The target is a response regulator from Microvirga, possibly a single domain of it: MDSTAPQGAQPTILVVETDANLRELIARTLGHAGYDAVLAPSGSGEAALDLISAADFDGLYCEVQLPGEVDGWEVGATFSFVWPDKPTVYASALAPGPPGRLRKGIFLHKPFGLDRLVTVFETSATAARARQALA

The starting binder is a nanobody: QVQLQESGGGLVQPGGSLRLSCAASGFTFSDYAYRWYRQAPGEEREFVAFIIIKYGIINYADSVKGRFTISRDNGKNTLYLQMNSLKPEDTAVYFCVAEDYDGNESWGQGTQVTVSS

Predicted structure:
């Protein structure tokens, strides 16, 4: 059976996660839910910024605490600057800040169920489309 | 306070080129990001390109990729937009926007680009 689906039909999520096992599990879970996952090497914030400059994405999953000089807040701020209507998900084992400090993203406290991660992207995509229709 | 002044707009034939400049003056300002937007009469503002100054991270709207190039003058607070292979649909007022890390924006007054036979 040949496929007639258009290229790029699946939305692409940038994944920035330092734990290699969790990063792989996130990628598989997103894949089963119909998303392509692009993984920042080693969960590096610098690598994530390079990927943002080189490709288009439909969403971001980003751990807040990253090694190096670029943390997850800066990755997310850059992502939201580039794609203001696309969902960002921040994850951390630390207590979240007040809701108003999460610019345009949603915060998940680790540990979290991966079904919740998928639900956030699905719900955010629906909300973004509703905002565009009203604009 | 930061002031932005665009220049370099004008009338050009299809297939031609223009280079827009955006000069920043005033207090030292955030070196986080600059954007180019454009707005044709009766239309909403459209994203064109951005640069994150500290990291040199650049992106473009799909409609201008391969034709437009954003750059910065070394050692000056001047941003450029090189516009090649111009088309009538590129006709618009082009705005330079500075954004600091907290999301505050400063807009220039705009420069007219007209692409016409």
């Amino acid at each position: 059976m040949d496929s007639t689906a258009p290229q790029g039909a699946q939305p692409t999520i940038l994944v920035v996660e330092t734990d290699a096992n969790l990063r792989e599990l996130i990628a598989r879970t997103l894949g089963h839910a119909g998303y392509d996952a692009v993984l920042a090497p080693s969960g590096s914030g610098e690598a994530a910024l390079d990927l943002i400059s080189a490709a288009d994405f439909d969403g971001l999953y980003c751990e807040v605490q990253l090694p190096g000089e670029v943390d997850g807040w800066e990755v997310g701020a850059t992502f939201s600057f580039v794609w203001p209507d696309k969902p960002t998900v921040y994850a951390s084992a630390l207590a979240p800040g007040p809701p108003g400090r999460l610019r345009k993203g949603i915060f998940l406290h680790k540990p979290f169920g991966l079904d919740r991660l998928v639900t956030v992207f699905e719900t955010s995509a629906t909300a973004a489309r509703a905002r565009q229709a009203l604009a | 306070q930061v002031q932005l002044q665009e220049s370099g707009g004008g009338l050009v034939q299809p297939g031609g080129s223009l280079r827009l400049s955006c000069a920043a003056s005033g207090f030292t300002f955030s070196d986080y990001a600059y954007r180019w937007y454009r707005q044709a009469p009766g239309e909403e503002r459209e994203f064109v390109a951005f640069i994150i100054i500290k990291y040199g991270i650049i992106n473009y709207a799909d409609s201008v990729k391969g034709r437009f190039t954003i750059s910065r003058d070394n050692g000056k607070n001047t941003l450029y937009l090189q516009m090649n292979s111009l088309k009538p649909e590129d006709t618009a007022v082009y705005f330079c926007v500075a954004e600091d890390y907290d999301g505050n924006e400063s807009w220039g007054q705009g420069t007219q680009v007209t692409v016409s036979s």

The site in question takes in the target's helical residues L49, I52, S53, E74, A77, T78, S80, F81 and V82, along with V70, P84 and R101 to K104 in its loops. Numbering runs sequentially along each chain and follows no antibody scheme. Every structure here, and every gain, loss or tie, is a computed estimate rather than a measurement.

Each variant is built on the current lead, the best design so far, and compared with it. At first that is the starting binder, which the modelling cannot place reliably on the target.

The first change is N59→Y in the binder's CDR2, where the asparagine has no established contact. Is this variant predicted to be less sticky toward the target?

Result: Yes, less sticky in the prediction. Its placement stays uncertain, so there are no contacts to explain why a large ring does worse than a small amide. The change is dropped.

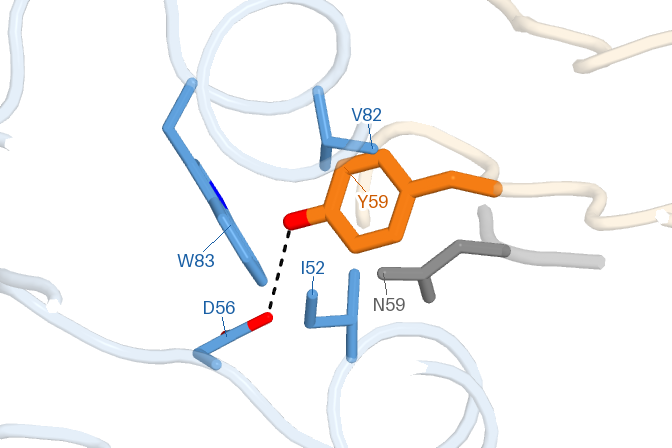
N59→Y near target I52, D56, V82 and W83, with the old side chain gray, the new one orange and target residues blue. In every panel, a dashed line is a polar contact in that particular model; only those that persist from model to model count as bonds in the text.

Also in CDR2, I57 has no known partner. After I57→L, is the binder expected to attach better than before?

Result: No, it is expected to attach less well, and I57 stays. The two side chains differ only in branching, so shape may matter, but no dependable pose shows how.

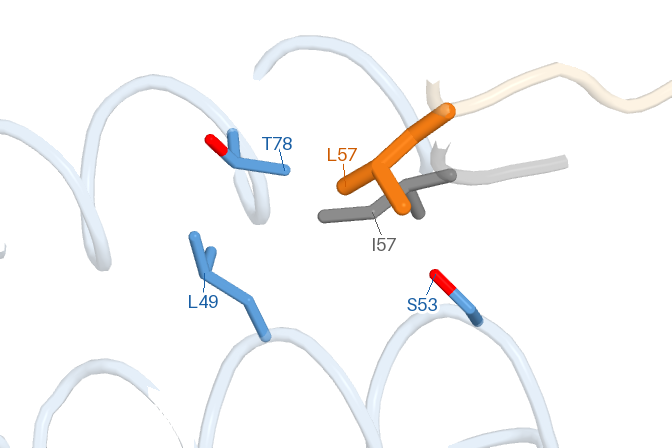
I57→L with target L49, S53 and T78.

Y32→L and R35→L in CDR1 come together with F50→A in CDR2, all at positions without defined contacts. Is predicted binding impaired?

Result: Yes, the prediction is impaired, and the binder remains unplaced. Two rings and a positive charge go at once, so the loss cannot be pinned on one change. None is kept.

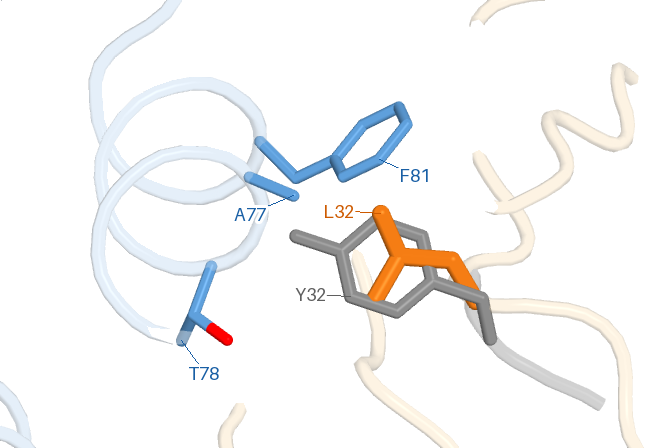
Y32→L with target A77, T78 and F81, the old binder laid onto the new pose.

Y55 in CDR2 and Y101 and D102 in CDR3 likewise have no assigned partners. What do Y55→W, Y101→N and D102→E together do to predicted affinity?

Result: They lower it, and all three are discarded. One ring grows, another disappears and an acid lengthens, but without a settled pose their effects cannot be told apart.

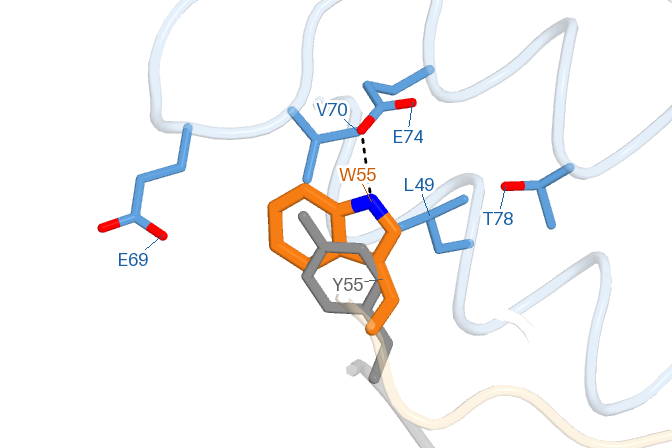
Y55→W with target L49, E69, V70, E74 and T78.

The binder's I52, in CDR2, has no firm contact to go by. Does I52→A tend to improve or spoil modelled binding?

Result: It tends to spoil it, so isoleucine stays. Alanine may offer too little hydrophobic surface, though the pose is too uncertain to confirm that.

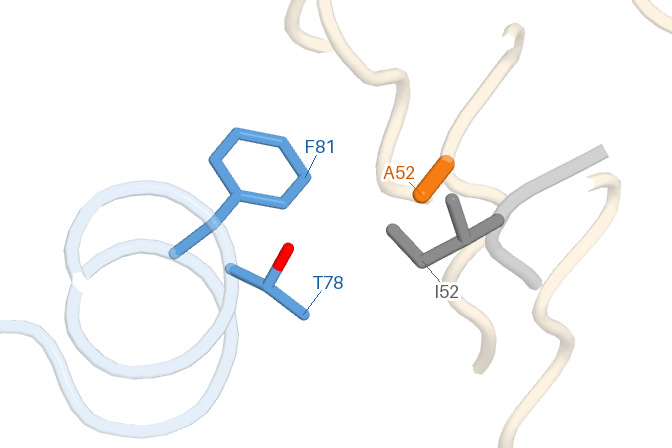
The binder's I52→A with target T78 and F81.

Back in CDR1, Y32 has no identified partner. Were the binder to carry Y32→V, how would it fare against the current lead?

Result: Its predicted binding is about on par, and its position is still unresolved. The tyrosine ring seems to contribute little in this background, but valine offers no gain and is not adopted.

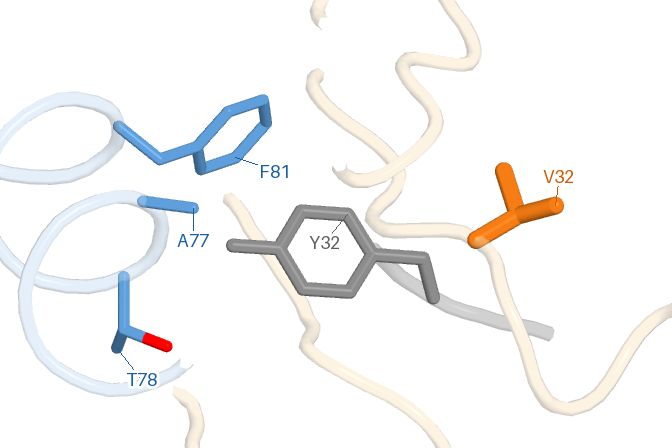
Y32→V with target A77, T78 and F81.

The next variant combines Y32→A, Y55→M and D102→E, one change in each CDR, none at a known contact. Does the modelled binder become less sticky?

Result: Yes, it is computed to be less sticky, and the set is dropped. Both tyrosines lose their ring and hydroxyl while the acid lengthens, and no reliable structure shows which matters.

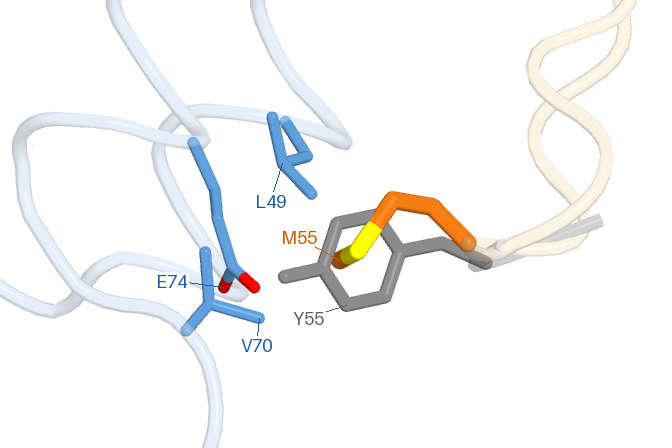
Y55→M with target L49, V70 and E74, the old binder laid onto the new pose.

F50→Y and I58→P in CDR2 join E99→V in CDR3, again with no trustworthy contacts beforehand. Does the binder now attach better in the prediction?

Result: No, it is predicted to attach less well, and it remains unplaced. Proline could strain the backbone, but the added hydroxyl or lost charge could equally be responsible. The lead is unchanged.

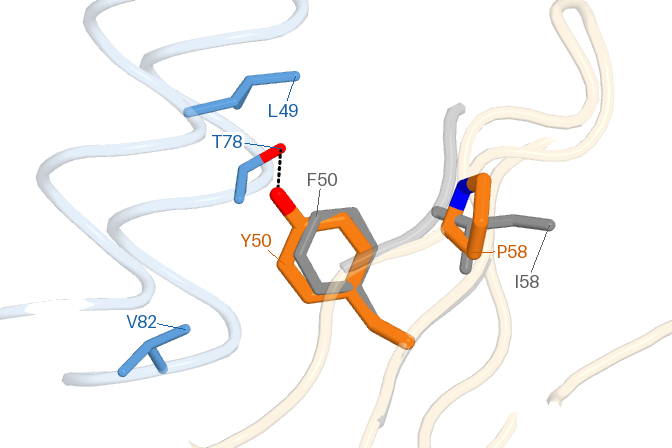
F50→Y and I58→P with target L49, T78 and V82, the old binder laid onto the new pose.

R35, in CDR1, has no established partner. Is computed binding impaired by R35→M alone?

Result: Yes, it is impaired, and arginine stays. Methionine is also long and flexible but lacks the charged, hydrogen-bonding tip, which may be what counts. No clear pose emerges to test that idea.

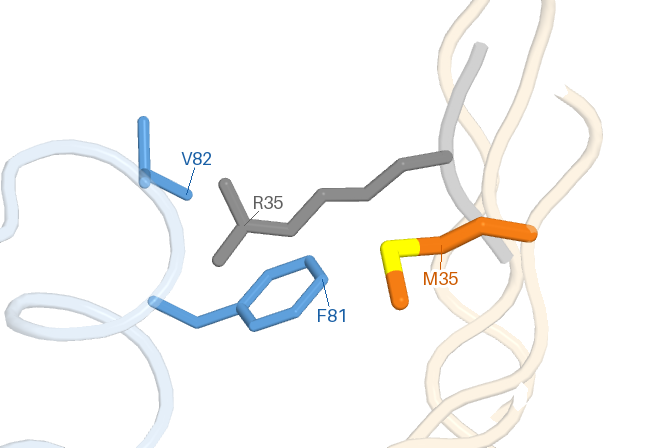
R35→M with target F81 and V82.

What does R35→S, a short polar side chain at the same unplaced position, do to predicted affinity?

Result: It lowers it, again without a credible pose, and is not kept. A hydroxyl close to the backbone apparently cannot stand in for arginine's reach and charge.

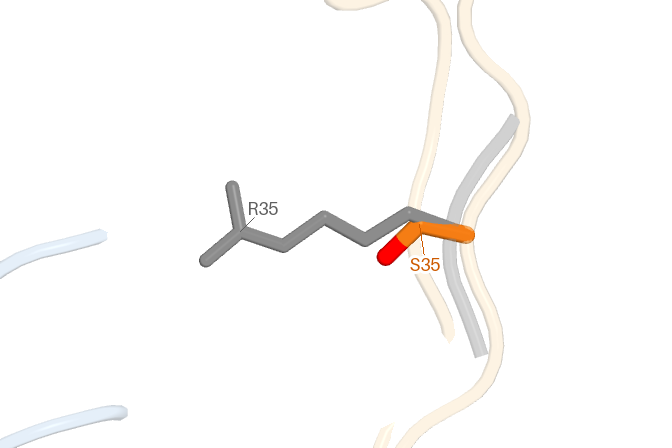
R35→S, the old binder laid onto the new pose, with no target residue close enough to draw.

Tyrosine offers both bulk and a hydrogen-bonding group. With R35 still lacking defined contacts, does R35→Y tend to improve or spoil modelled binding?

Result: It tends to spoil it, and the placement stays unresolved. Hydrophobic, small polar and aromatic replacements have all fallen short, suggesting that arginine's combination of length and charged tip is useful. R35 is retained.

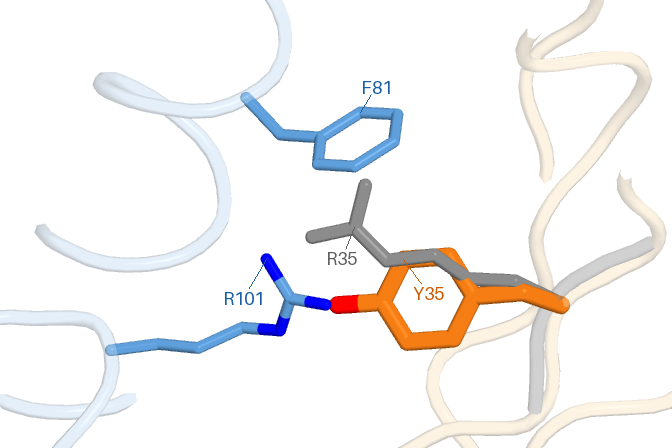
R35→Y with target F81 and R101, the old binder laid onto the new pose.

F50, at the start of CDR2, has no known contact. Were the binder to carry the polar change F50→Q, how would it fare?

Result: It is predicted to fare worse than the current lead, and is set aside. The position may prefer a hydrophobic side chain, though there is no dependable interface to show it.

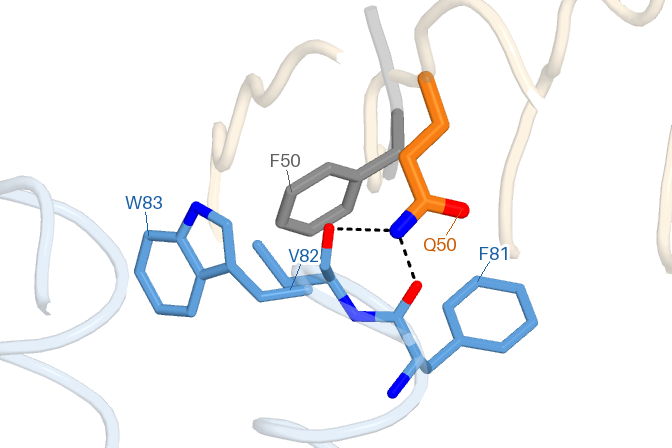
F50→Q with target F81, V82 and W83.

F50→L replaces that same ring, still without an assigned partner, with a branched aliphatic side chain. Does the modelled binder become less sticky?

Result: No, it is predicted to become stickier, and it now takes up a credible pose, with L50 resting against the target's V82. Leucine probably fits where a rigid ring is awkward, while keeping the hydrophobic character that glutamine lacks. This variant becomes the current lead.

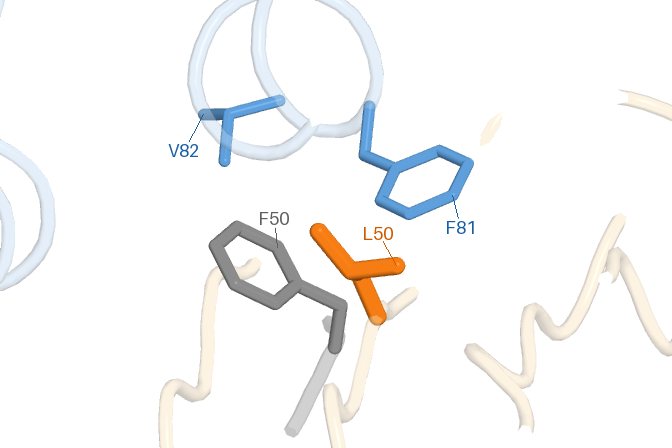
F50→L with target F81 and V82.

In this lead, the binder's L50 and N59 both lie against target V82, and E99 in CDR3 lies against target F81. After L50→Q, N59→Y and E99→D, is the binder expected to attach better?

Result: No, it is expected to attach far less well, and the defined pose is lost. Q50 brings an amide to a hydrophobic contact, Y59 may crowd it, and the shorter D99 may not reach F81. The first two were each unfavorable in the starting binder, but their shares here are unknown. All three are dropped.

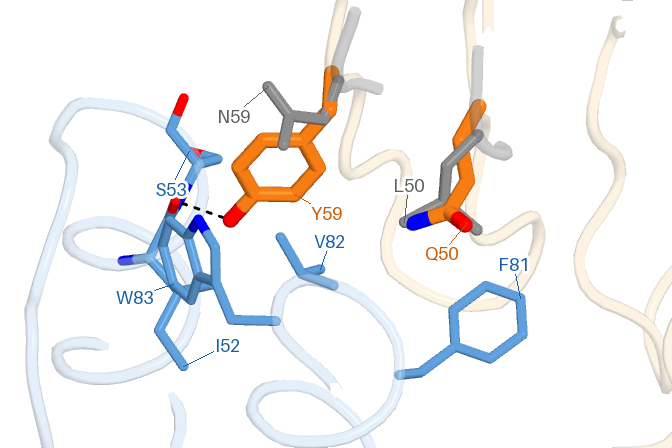
N59→Y and L50→Q with target I52, S53, F81, V82 and W83.

The binder's Y55, in CDR2, sits against target L49 and E74 and forms a hydrogen bond to E74. Is predicted binding impaired by Y55→F?

Result: Yes, it is heavily impaired, and the binder can no longer be placed reliably. Only the hydroxyl is removed, so its bond to the acidic E74 is probably a key anchor that the ring alone cannot replace. Y55 stays.

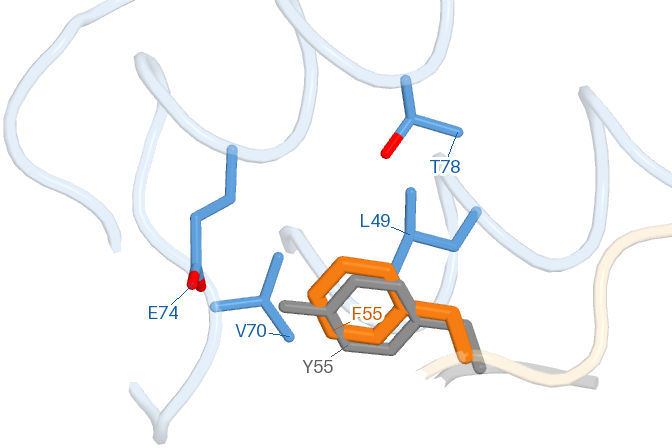
Y55→F with target L49, V70, E74 and T78.

A33, in the binder's CDR1, touches target F81. What does A33→M do to predicted affinity?

Result: It raises it. M33 also meets F81, and its longer, flexible side chain probably covers more of the ring than a methyl group can. The gain comes even though the binder's I52 loses contact with target T78. M33 is carried forward in the new lead.

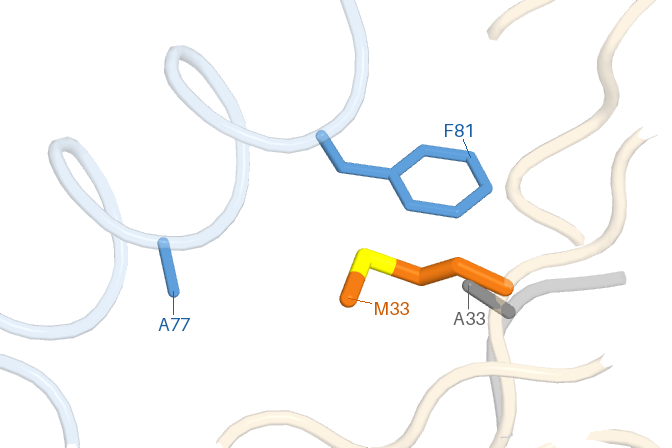
A33→M with target A77 and F81.

The binder's Y34, in CDR1, only grazes target F81. In CDR2, Y55 lies against target L49 and E74, hydrogen-bonding to the latter, and I57 rests on target S53. Do Y34→I, Y55→Q and I57→G together tend to improve or spoil modelled binding?

Result: They tend to spoil it. I34 still grazes F81, Q55 keeps L49 but loses E74, and G57 hardly reaches S53. The binder's I52 regains T78, evidently without making up the difference. Losing the E74 bond is a plausible cause, in line with Y55→F, but this variant does not isolate it. The lead stands.

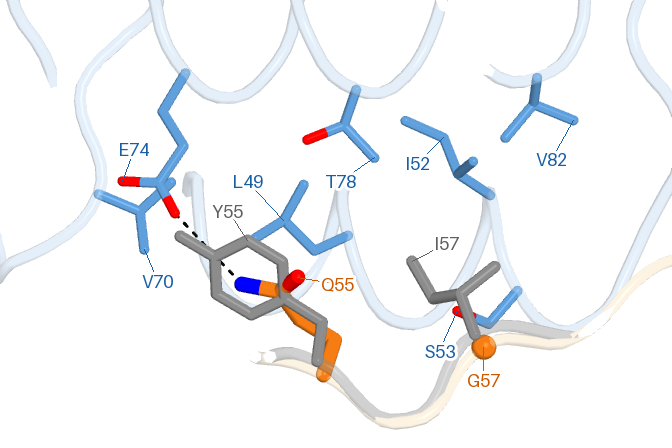
Y55→Q and I57→G with target L49, I52, S53, V70, E74, T78 and V82.

In CDR2, the binder's I51 brushes target F81 and its I52 presses against that ring, while G103 in CDR3 has no lasting contact. Were the binder to carry I51→L, I52→V and G103→Q, how would it fare against the current lead?

Result: It is predicted to fare better, and all three changes are kept. L51 and V52 meet F81 much as their predecessors did. Q103 now lies along target K104 and hydrogen-bonds to its backbone. That added contact is a plausible source of the gain, although the three changes are only tested together.

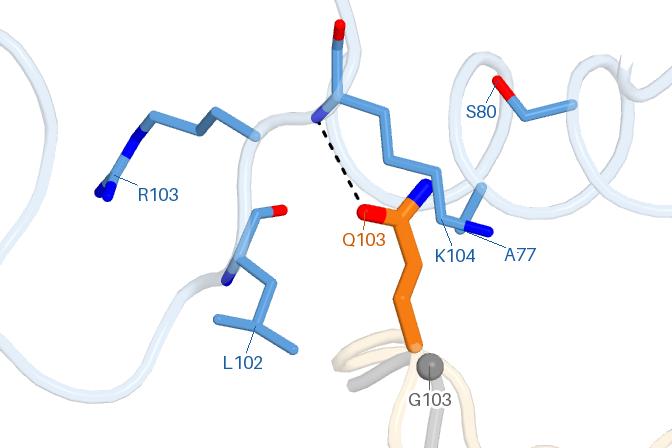
G103→Q with target A77, S80, L102, R103 and K104.

This variant is the best design overall, carrying A33→M, F50→L, I51→L, I52→V and G103→Q. Its predicted binding is far better than that of the starting binder, and its modelled interface is moderately confident.

Its sequence is: QVQLQESGGGLVQPGGSLRLSCAASGFTFSDYMYRWYRQAPGEEREFVALLVIKYGIINYADSVKGRFTISRDNGKNTLYLQMNSLKPEDTAVYFCVAEDYDQNESWGQGTQVTVSS

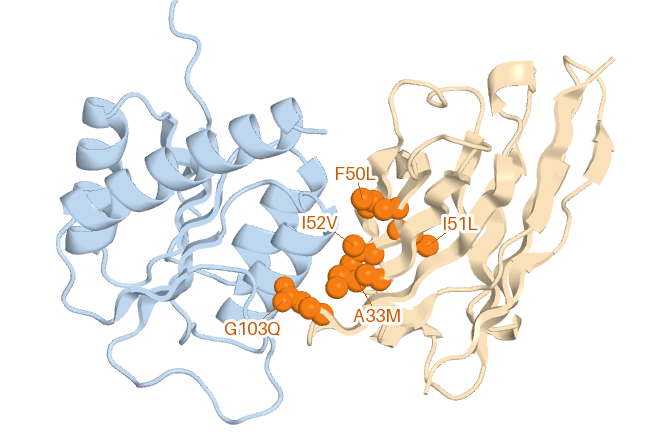
The final complex, with the target pale blue, the binder pale orange and side chains that differ from the start as orange spheres.

So what does this target want from a binder? The predictions favor close cover of the target's F81 and V82. The binder's M33, L50, V52, R35 and E99 gather around F81, with L50 also reaching V82. Position 50 does best with a medium-sized aliphatic side chain, position 33 prefers methionine to alanine, and position 52 appears to need more than a methyl group. Arginine suits position 35, where it also hydrogen-bonds to the backbone of F81.

Around that hydrophobic center, the predictions favor matched polar partners. The target's E74 takes a hydrogen bond from the binder's Y55, which also rests on target L49, and forms a salt bridge with the binder's K54. The binder's I57 covers target S53, and its Y101 lies against target E74 and A77. In the target's loop, R101 pairs with the binder's D102, and the K104 backbone with the binder's Q103. Of these, K54, Y101, D102 and Q103 are never tested singly, so their importance is less certain.

The predictions disfavor removing the hydroxyl of Y55 most clearly. They also argue against phenylalanine or glutamine at position 50 and, on the weaker evidence of the unplaced starting binder, against replacing R35, shrinking position 52 to alanine, or introducing L57 or Y59.